# Substitutions in a nanobody designed against acylphosphatase

The target was an acylphosphatase from Actinomycetota: MTRTADPAPTPNGEVRVHLRVEGHVQGVFYRATTQRTAREHGTTGWIRNRPDGTVELEVQGPADAVEGVVAFCRTGPSDARVVQVLVDDRPTVDGEEDFEVR

The starting nanobody (VHH), numbered sequentially along the chain, was: QVQLQESGGGLVQTGGSLRLSCKASGRTFDLAAMAWSRQAPGKQREFVASITLLFGTTYYSGSVKGRFTVSRDNAKETVYLQMNDLKPEDSAVYYCAAKDYPSGLTNLDAYQYWGRGTQVTVSS

Predicted starting complex, target first:
């Protein structure tokens, strides 16, 4: 969760971050549960499993909403064991309408 | 387990300034927000300021807004409270708090971890 600088706000006040989630995070409904949480927060983006056993996602929306999704990602669903979440800033995406599982 | 250690308290004259620090240690991976509260003798603990750790969104009580500034340095796992234009009614023990979810940011009952406090005394 460590950052040294805030992302620059966009004209619409949205932020976007990339997350890599490490731990026991595949095969535990992590992607489905994160999608539901992201939608509940009104955020857009995508999530996928990586071959190295990690989960990768990007999430965009108002800063408060993105912060809530990131906080969920640190805990994950009940069967997950999250060890670390690496967070990087990303430029916002225009016209993204949903949060997709890939 | 998260441990919070405040520092920077002391005695200052009315109109003066102090900067408090709160260093988080231990299992800080989960932290999403930190806050400052204060308690004067015989009074209930009151919310002072809070900050979210990912984007740095800040909240202030009306009594300190415009005079106090909360900030964070995530690399040092430290939150600061810059207190300017101090008044005798600002005298209190100041406590740092932290929580793992960024909601209820002005509700002290929602904070999970608490420091031991640092005394601030403002003389007239």

All structures and binding effects here were predicted from computer models of the interface, and none was measured.

1. D100->E, in the nanobody's CDR3, was predicted to be tolerated, with no real change in binding. It lengthened the side chain by one carbon and kept the negative charge. Neither design had a reliable placement on the target, and the starting sequence remained the parent, the best design so far.

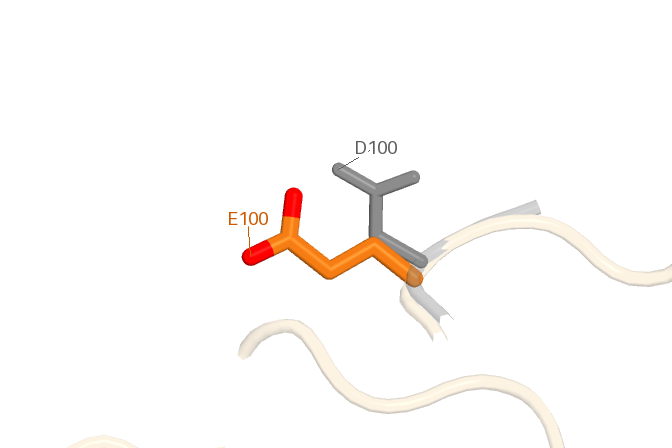
Close-up of D100->E, with no target residue near enough to draw; in the close-ups, the old side chain is gray, the new one orange and the target blue. Here and below, any dashes link polar atoms that lie close in one sampled model; some don't hold up in repeat predictions, and the text doesn't count them.

2. P102->Y, also in CDR3, gave a predicted loss. A compact ring that restrains the backbone was exchanged for a large aromatic side chain. The binding position was uncertain before and after, so no particular contact could be blamed.

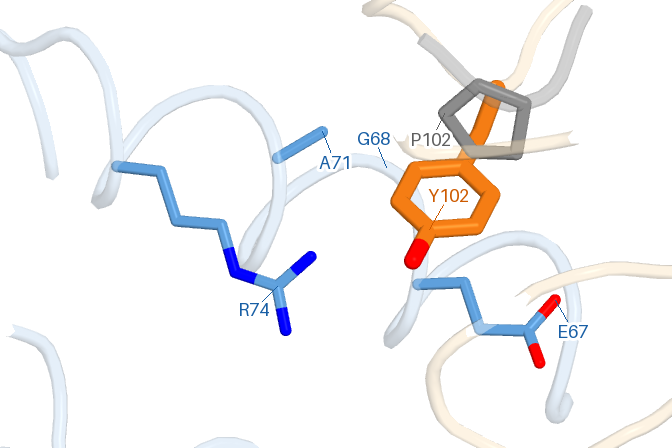
P102->Y, shown with target residues E67, G68, A71 and R74.

3. With F29->T in CDR1, predicted binding was weaker. Threonine offers much less nonpolar surface than phenylalanine, which may have mattered, but neither model was dependable enough to show it.

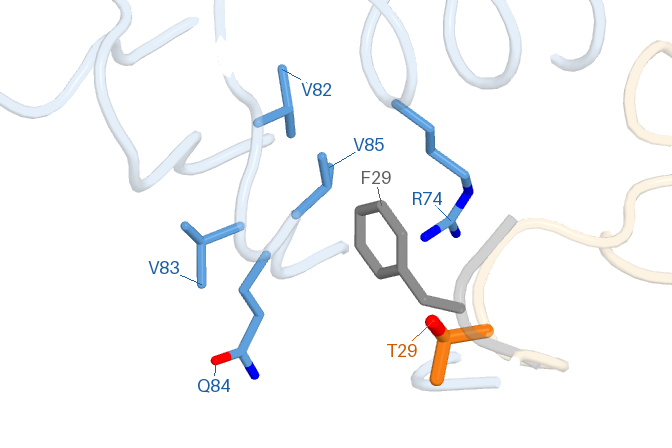
F29->T, shown with target R74 and V82 through V85.

4. P102->R was predicted to be damaging. The mutant, like its parent, had no settled position on the target. Since an aromatic and a positively charged replacement had both fared worse, the loop may have depended on proline's small size or stiffness.

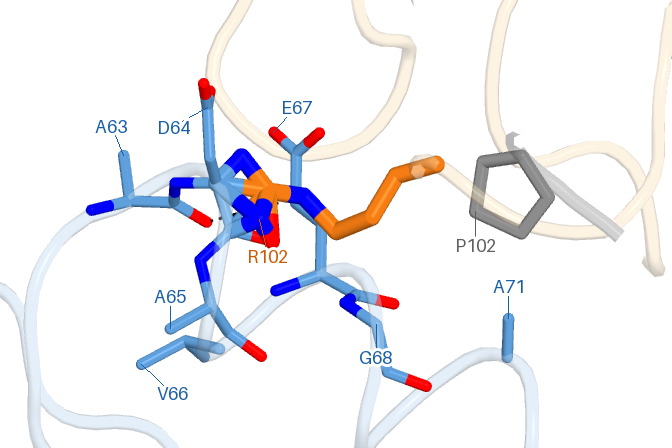
P102->R, shown with target A63 through G68 and A71.

5. L54->H, in CDR2, weakened the modelled interaction. A polar ring replaced a branched hydrocarbon, which would suit a greasy surface less well, although there were no trustworthy contacts to confirm that reading.

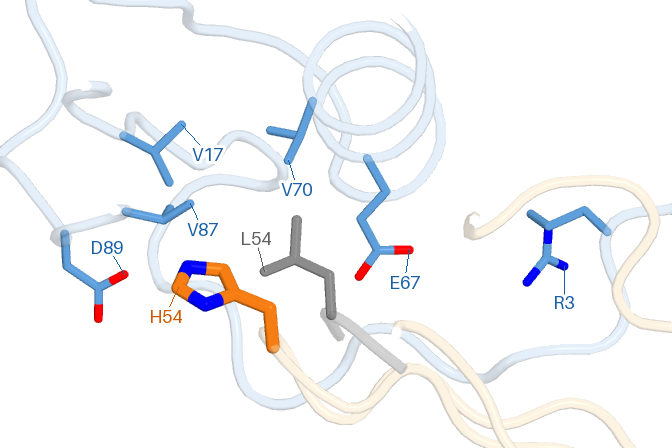
L54->H, shown with target R3, V17, E67, V70, V87 and D89.

6. Next door, F55->M was predicted to destabilize the complex. Methionine kept the hydrophobic character but traded a flat, rigid ring for a flexible chain. Where the nanobody sat was still unresolved.

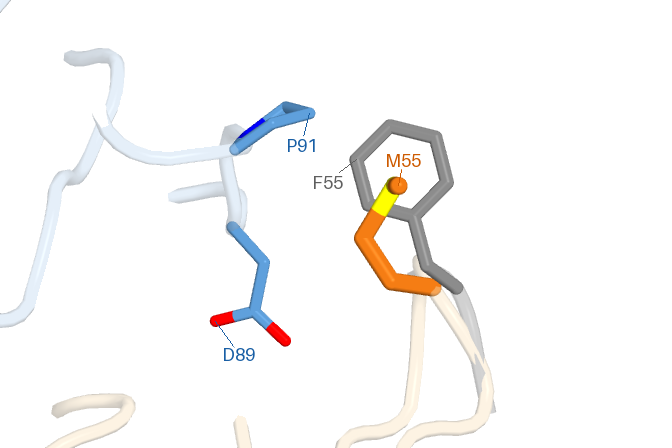
F55->M with target D89 and P91, with the old binder laid onto the new pose.

7. F55->V produced a predicted loss, again without a reliable docking position. Taken with the methionine mutant, it suggested that being hydrophobic was not enough here and that the size or shape of the ring mattered.

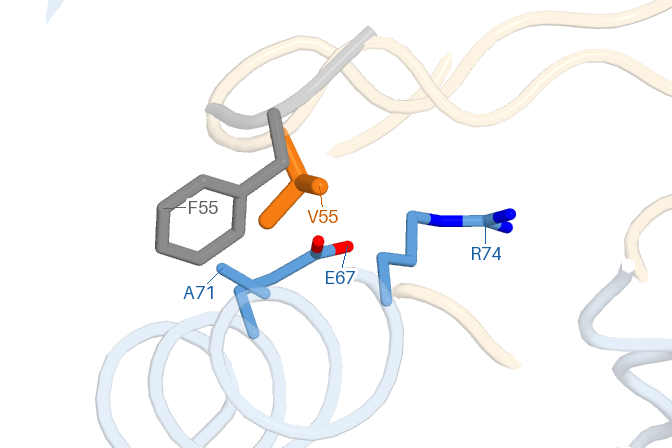
F55->V with target E67, A71 and R74, with the old binder superimposed on the new pose.

8. D30->S, in CDR1, brought a predicted gain and became the new parent. The nanobody now had a credible position on the target, with S30 just grazing target R74. So light a touch did not explain the gain, especially as aspartate might have been expected to suit an arginine. A small neutral residue may simply have been easier to fit at the edge of the interface.

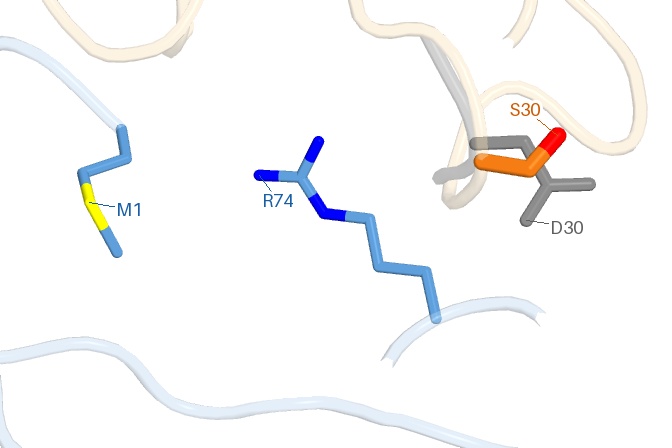
D30->S, shown with target M1 and R74.

9. A32->D/T58->K caused a large predicted loss. In the parent, A32 of CDR1 lay lightly against E67, A71 and R74 on a target helix, while T58 of CDR2 made no lasting contact. The mutant could no longer be placed reliably. An acid close to target E67 was a plausible culprit, but this pair alone could not separate the two substitutions.

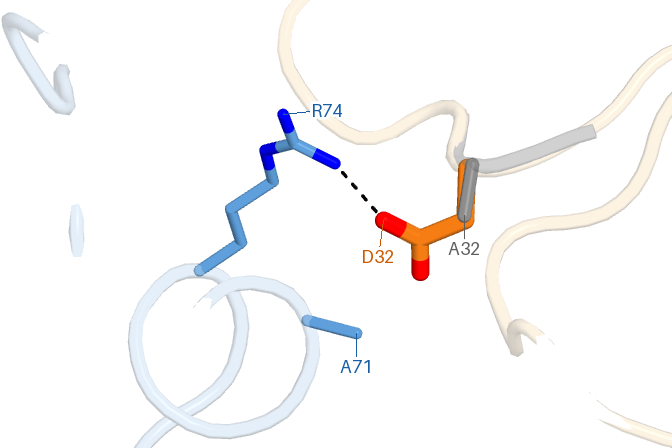
A32->D, shown with target A71 and R74.

10. Predicted binding was much weaker with S30->R/T52->I, and the binding position became uncertain. The parent's T52, in CDR2, had rested against target E67 and hydrogen-bonded to it, and isoleucine has no hydroxyl to offer such a bond. Meanwhile, arginine put a bulky positive group where S30 had brushed target R74. Either substitution, or both, could have been responsible.

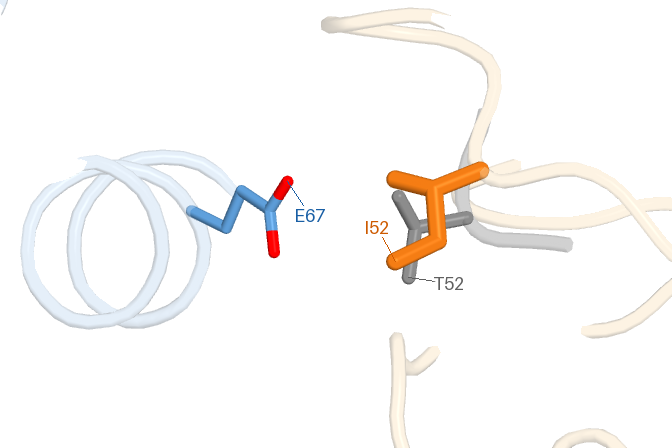
T52->I, shown with target E67.

11. F29->E was predicted to destabilize the complex. The parent's phenylalanine had lain against target R74 and Q84, whereas the mutant had no dependable placement. Glutamate could in principle have paired with the arginine, but like threonine earlier, it fared worse than the ring. The site appeared to favor a broad nonpolar face.

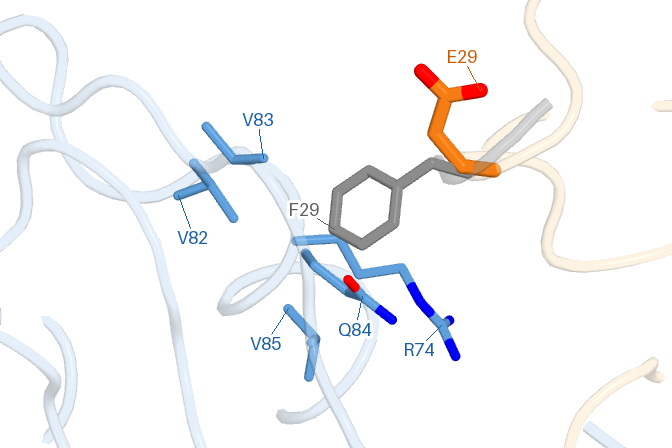
F29->E, shown with target R74 and V82 through V85.

12. T58->K/Y59->T strengthened the modelled interaction, and both substitutions were carried forward. Neither CDR2 position touched the target consistently before or after, so the contacts offered no explanation. An indirect effect on the loop was possible, and the gain could not be assigned to either substitution alone.

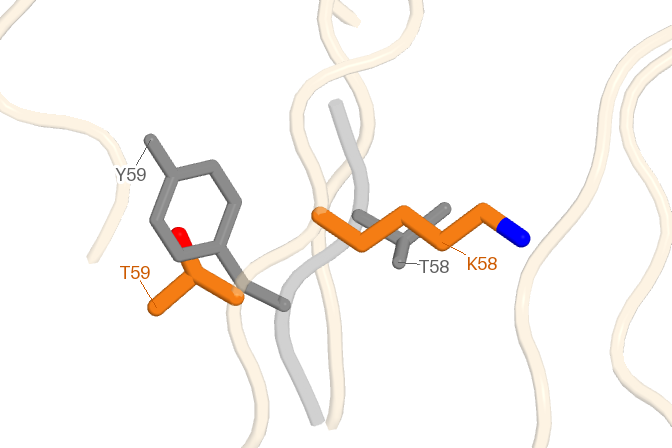
T58->K/Y59->T, with no target residue close enough to be drawn.

13. A32->D, now on its own, was predicted to be severely damaging. Alanine's light contacts with target E67, A71 and R74 gave way to a model with no reliable placement. Because this parent already carried K58, the aspartate was probably also behind the loss in mutant 9. A residue that hardly touches the target can still matter if there is little room for a larger, charged one.

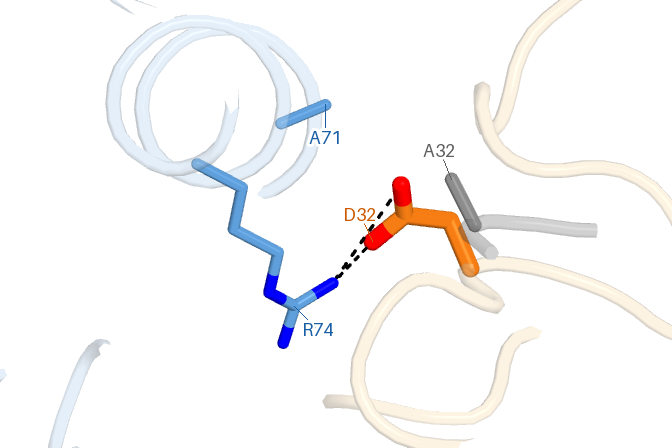
A32->D, shown with target A71 and R74.

14. T57->L, in CDR2, was predicted to be advantageous, and this mutant took over as parent. Threonine had made no persistent contact, while leucine reached target A63 and D64 at the start of the helix. Its longer nonpolar side chain probably helped by covering the alanine's methyl group and the carbon portion of the aspartate.

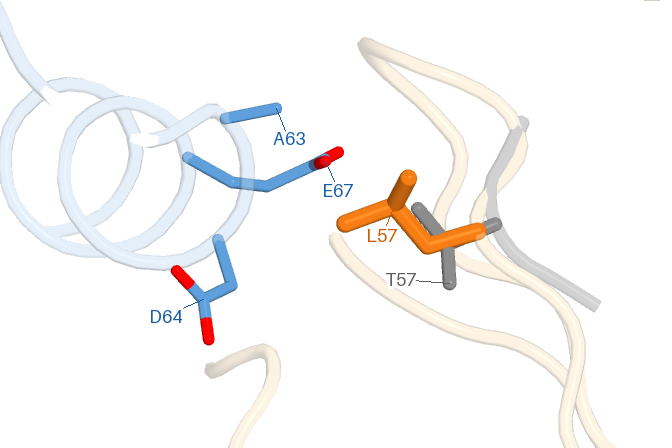
T57->L, shown with target A63, D64 and E67.

15. With P102->H, the modelled interaction got much weaker. Proline had nestled against target E67, G68 and A71. Histidine kept E67 and G68 and added packing and a hydrogen bond with D64, but it lost A71, as did the neighboring nanobody residue Y101. The new bond apparently did not make up for the lost fit. Glycine and alanine leave a shallow patch on a helix, which plausibly suited proline better than any of the larger residues tried.

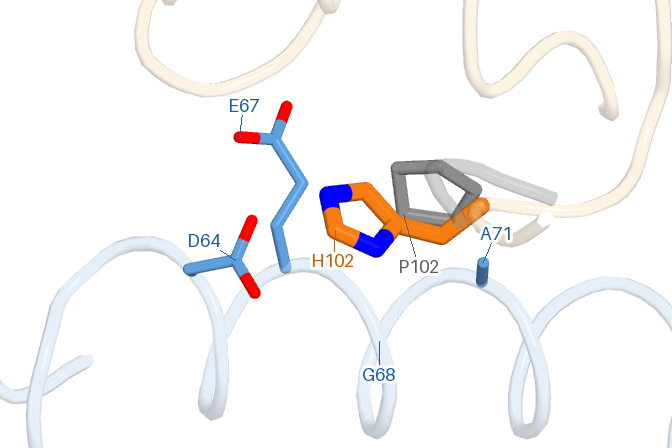
P102->H, shown with target D64, E67, G68 and A71.

16. L57->K led to a predicted loss. Lysine still lay against target D64 and formed a salt bridge with it, but the contact with A63 disappeared. Exposed salt bridges often contribute little because water competes for both charges. Leucine had now outdone both threonine and lysine, suggesting that nonpolar cover of A63 was worth more.

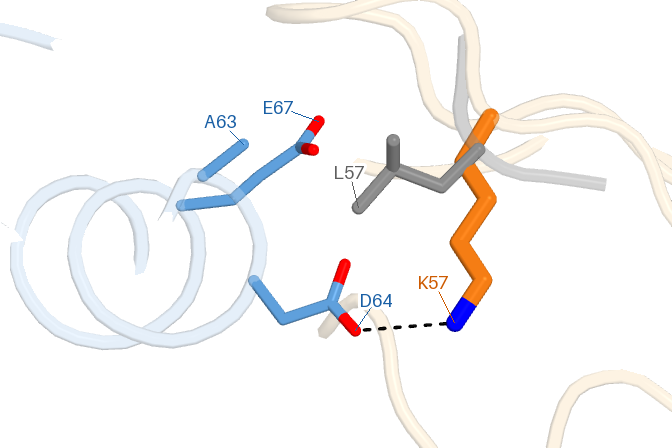
L57->K, shown with target A63, D64 and E67.

17. L53->R, in CDR2, was predicted to stabilize the complex and was kept in the new parent. The backbone hydrogen bond to target E67 survived, but leucine's packing on target M1 was lost, and the new positive charge sat near target R74. Nanobody N74 and E77 also left target M1, and nanobody R72 lost its salt bridge to target D6. These changes did not account for a gain, though they hinted that those contacts with the target's N-terminal tail were dispensable.

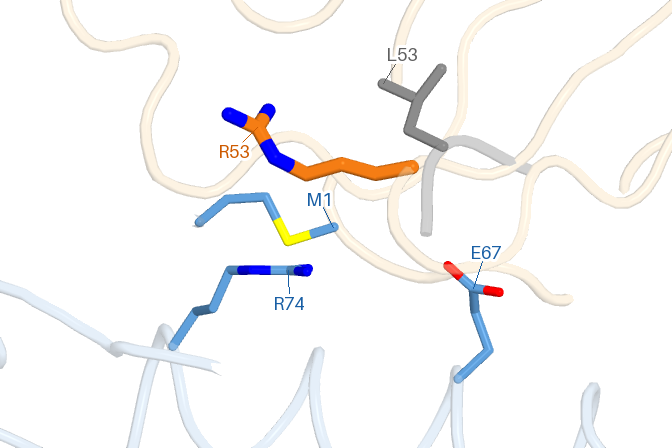
L53->R, shown with target M1, E67 and R74.

18. A32->D/K99->T was predicted to weaken binding sharply. This time D32 packed against target A71 and made a salt bridge with R74, while position 99 in CDR3 had no stable contact in either form. Nanobody Y101 moved from target A71 to T75, where it packed and hydrogen-bonded, and P102 lost its hold on target E67 and G68. The aspartate may have pushed CDR3 out of place. That would fit the poor showing of every D32 mutant, although a contribution from K99->T could not be excluded.

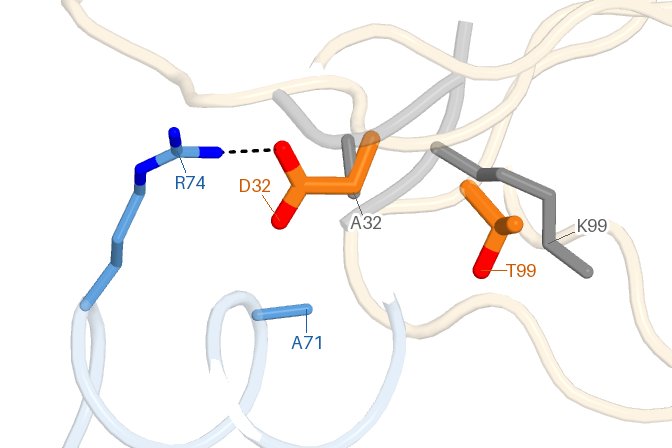
A32->D/K99->T, shown with target A71 and R74.

The best design overall was mutant 17, which carried D30->S/L53->R/T57->L/T58->K/Y59->T. Its predicted binding was far stronger than that of the starting nanobody, and its interface was modelled with confidence.

Its sequence was: QVQLQESGGGLVQTGGSLRLSCKASGRTFSLAAMAWSRQAPGKQREFVASITRLFGLKTYSGSVKGRFTVSRDNAKETVYLQMNDLKPEDSAVYYCAAKDYPSGLTNLDAYQYWGRGTQVTVSS

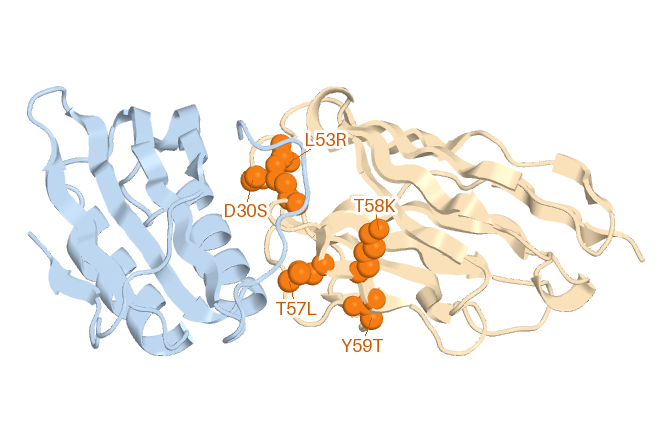
The whole final complex, with the target pale blue, the nanobody pale orange and the side chains that differ from the start as orange spheres.

The predictions favored a binder that gripped the target helix from A63 to R74 and the strands beside it, with CDR2 gathered around target E67. Nanobody T52 hydrogen-bonded to that glutamate, and R53, L54 and F55 made backbone hydrogen bonds with it. A small hydroxyl-bearing residue therefore looked suitable at 52, although it was never tested alone. Arginine was preferred to leucine at 53 for unclear reasons.

Around this polar center, the models favored nonpolar side chains. Leucine at 54 lay against target E67, V70 and V87 and made a backbone hydrogen bond with R3. Phenylalanine at 55 filled a site formed by target R3, P7, V15, V17, A63, V66 and E67, and leucine at 57 covered A63 and D64. In CDR1, phenylalanine at 29 spanned target R74 and the strand from V82 to V85. In CDR3, proline at 102 fitted over target E67, G68 and A71, with Y101 also resting on A71. Small neutral residues did best at 30 and 32, while K58 and T59 were favored as a pair without any steady contact.

The predictions argued against aspartate at 30 and especially at 32, bulky replacements for P102, loss of the aromatic rings at 29 and 55, and polar replacements for the leucines at 54 and 57. New salt bridges and hydrogen bonds did not rescue the mutants that gave up close packing on target A63 or on the G68 and A71 patch.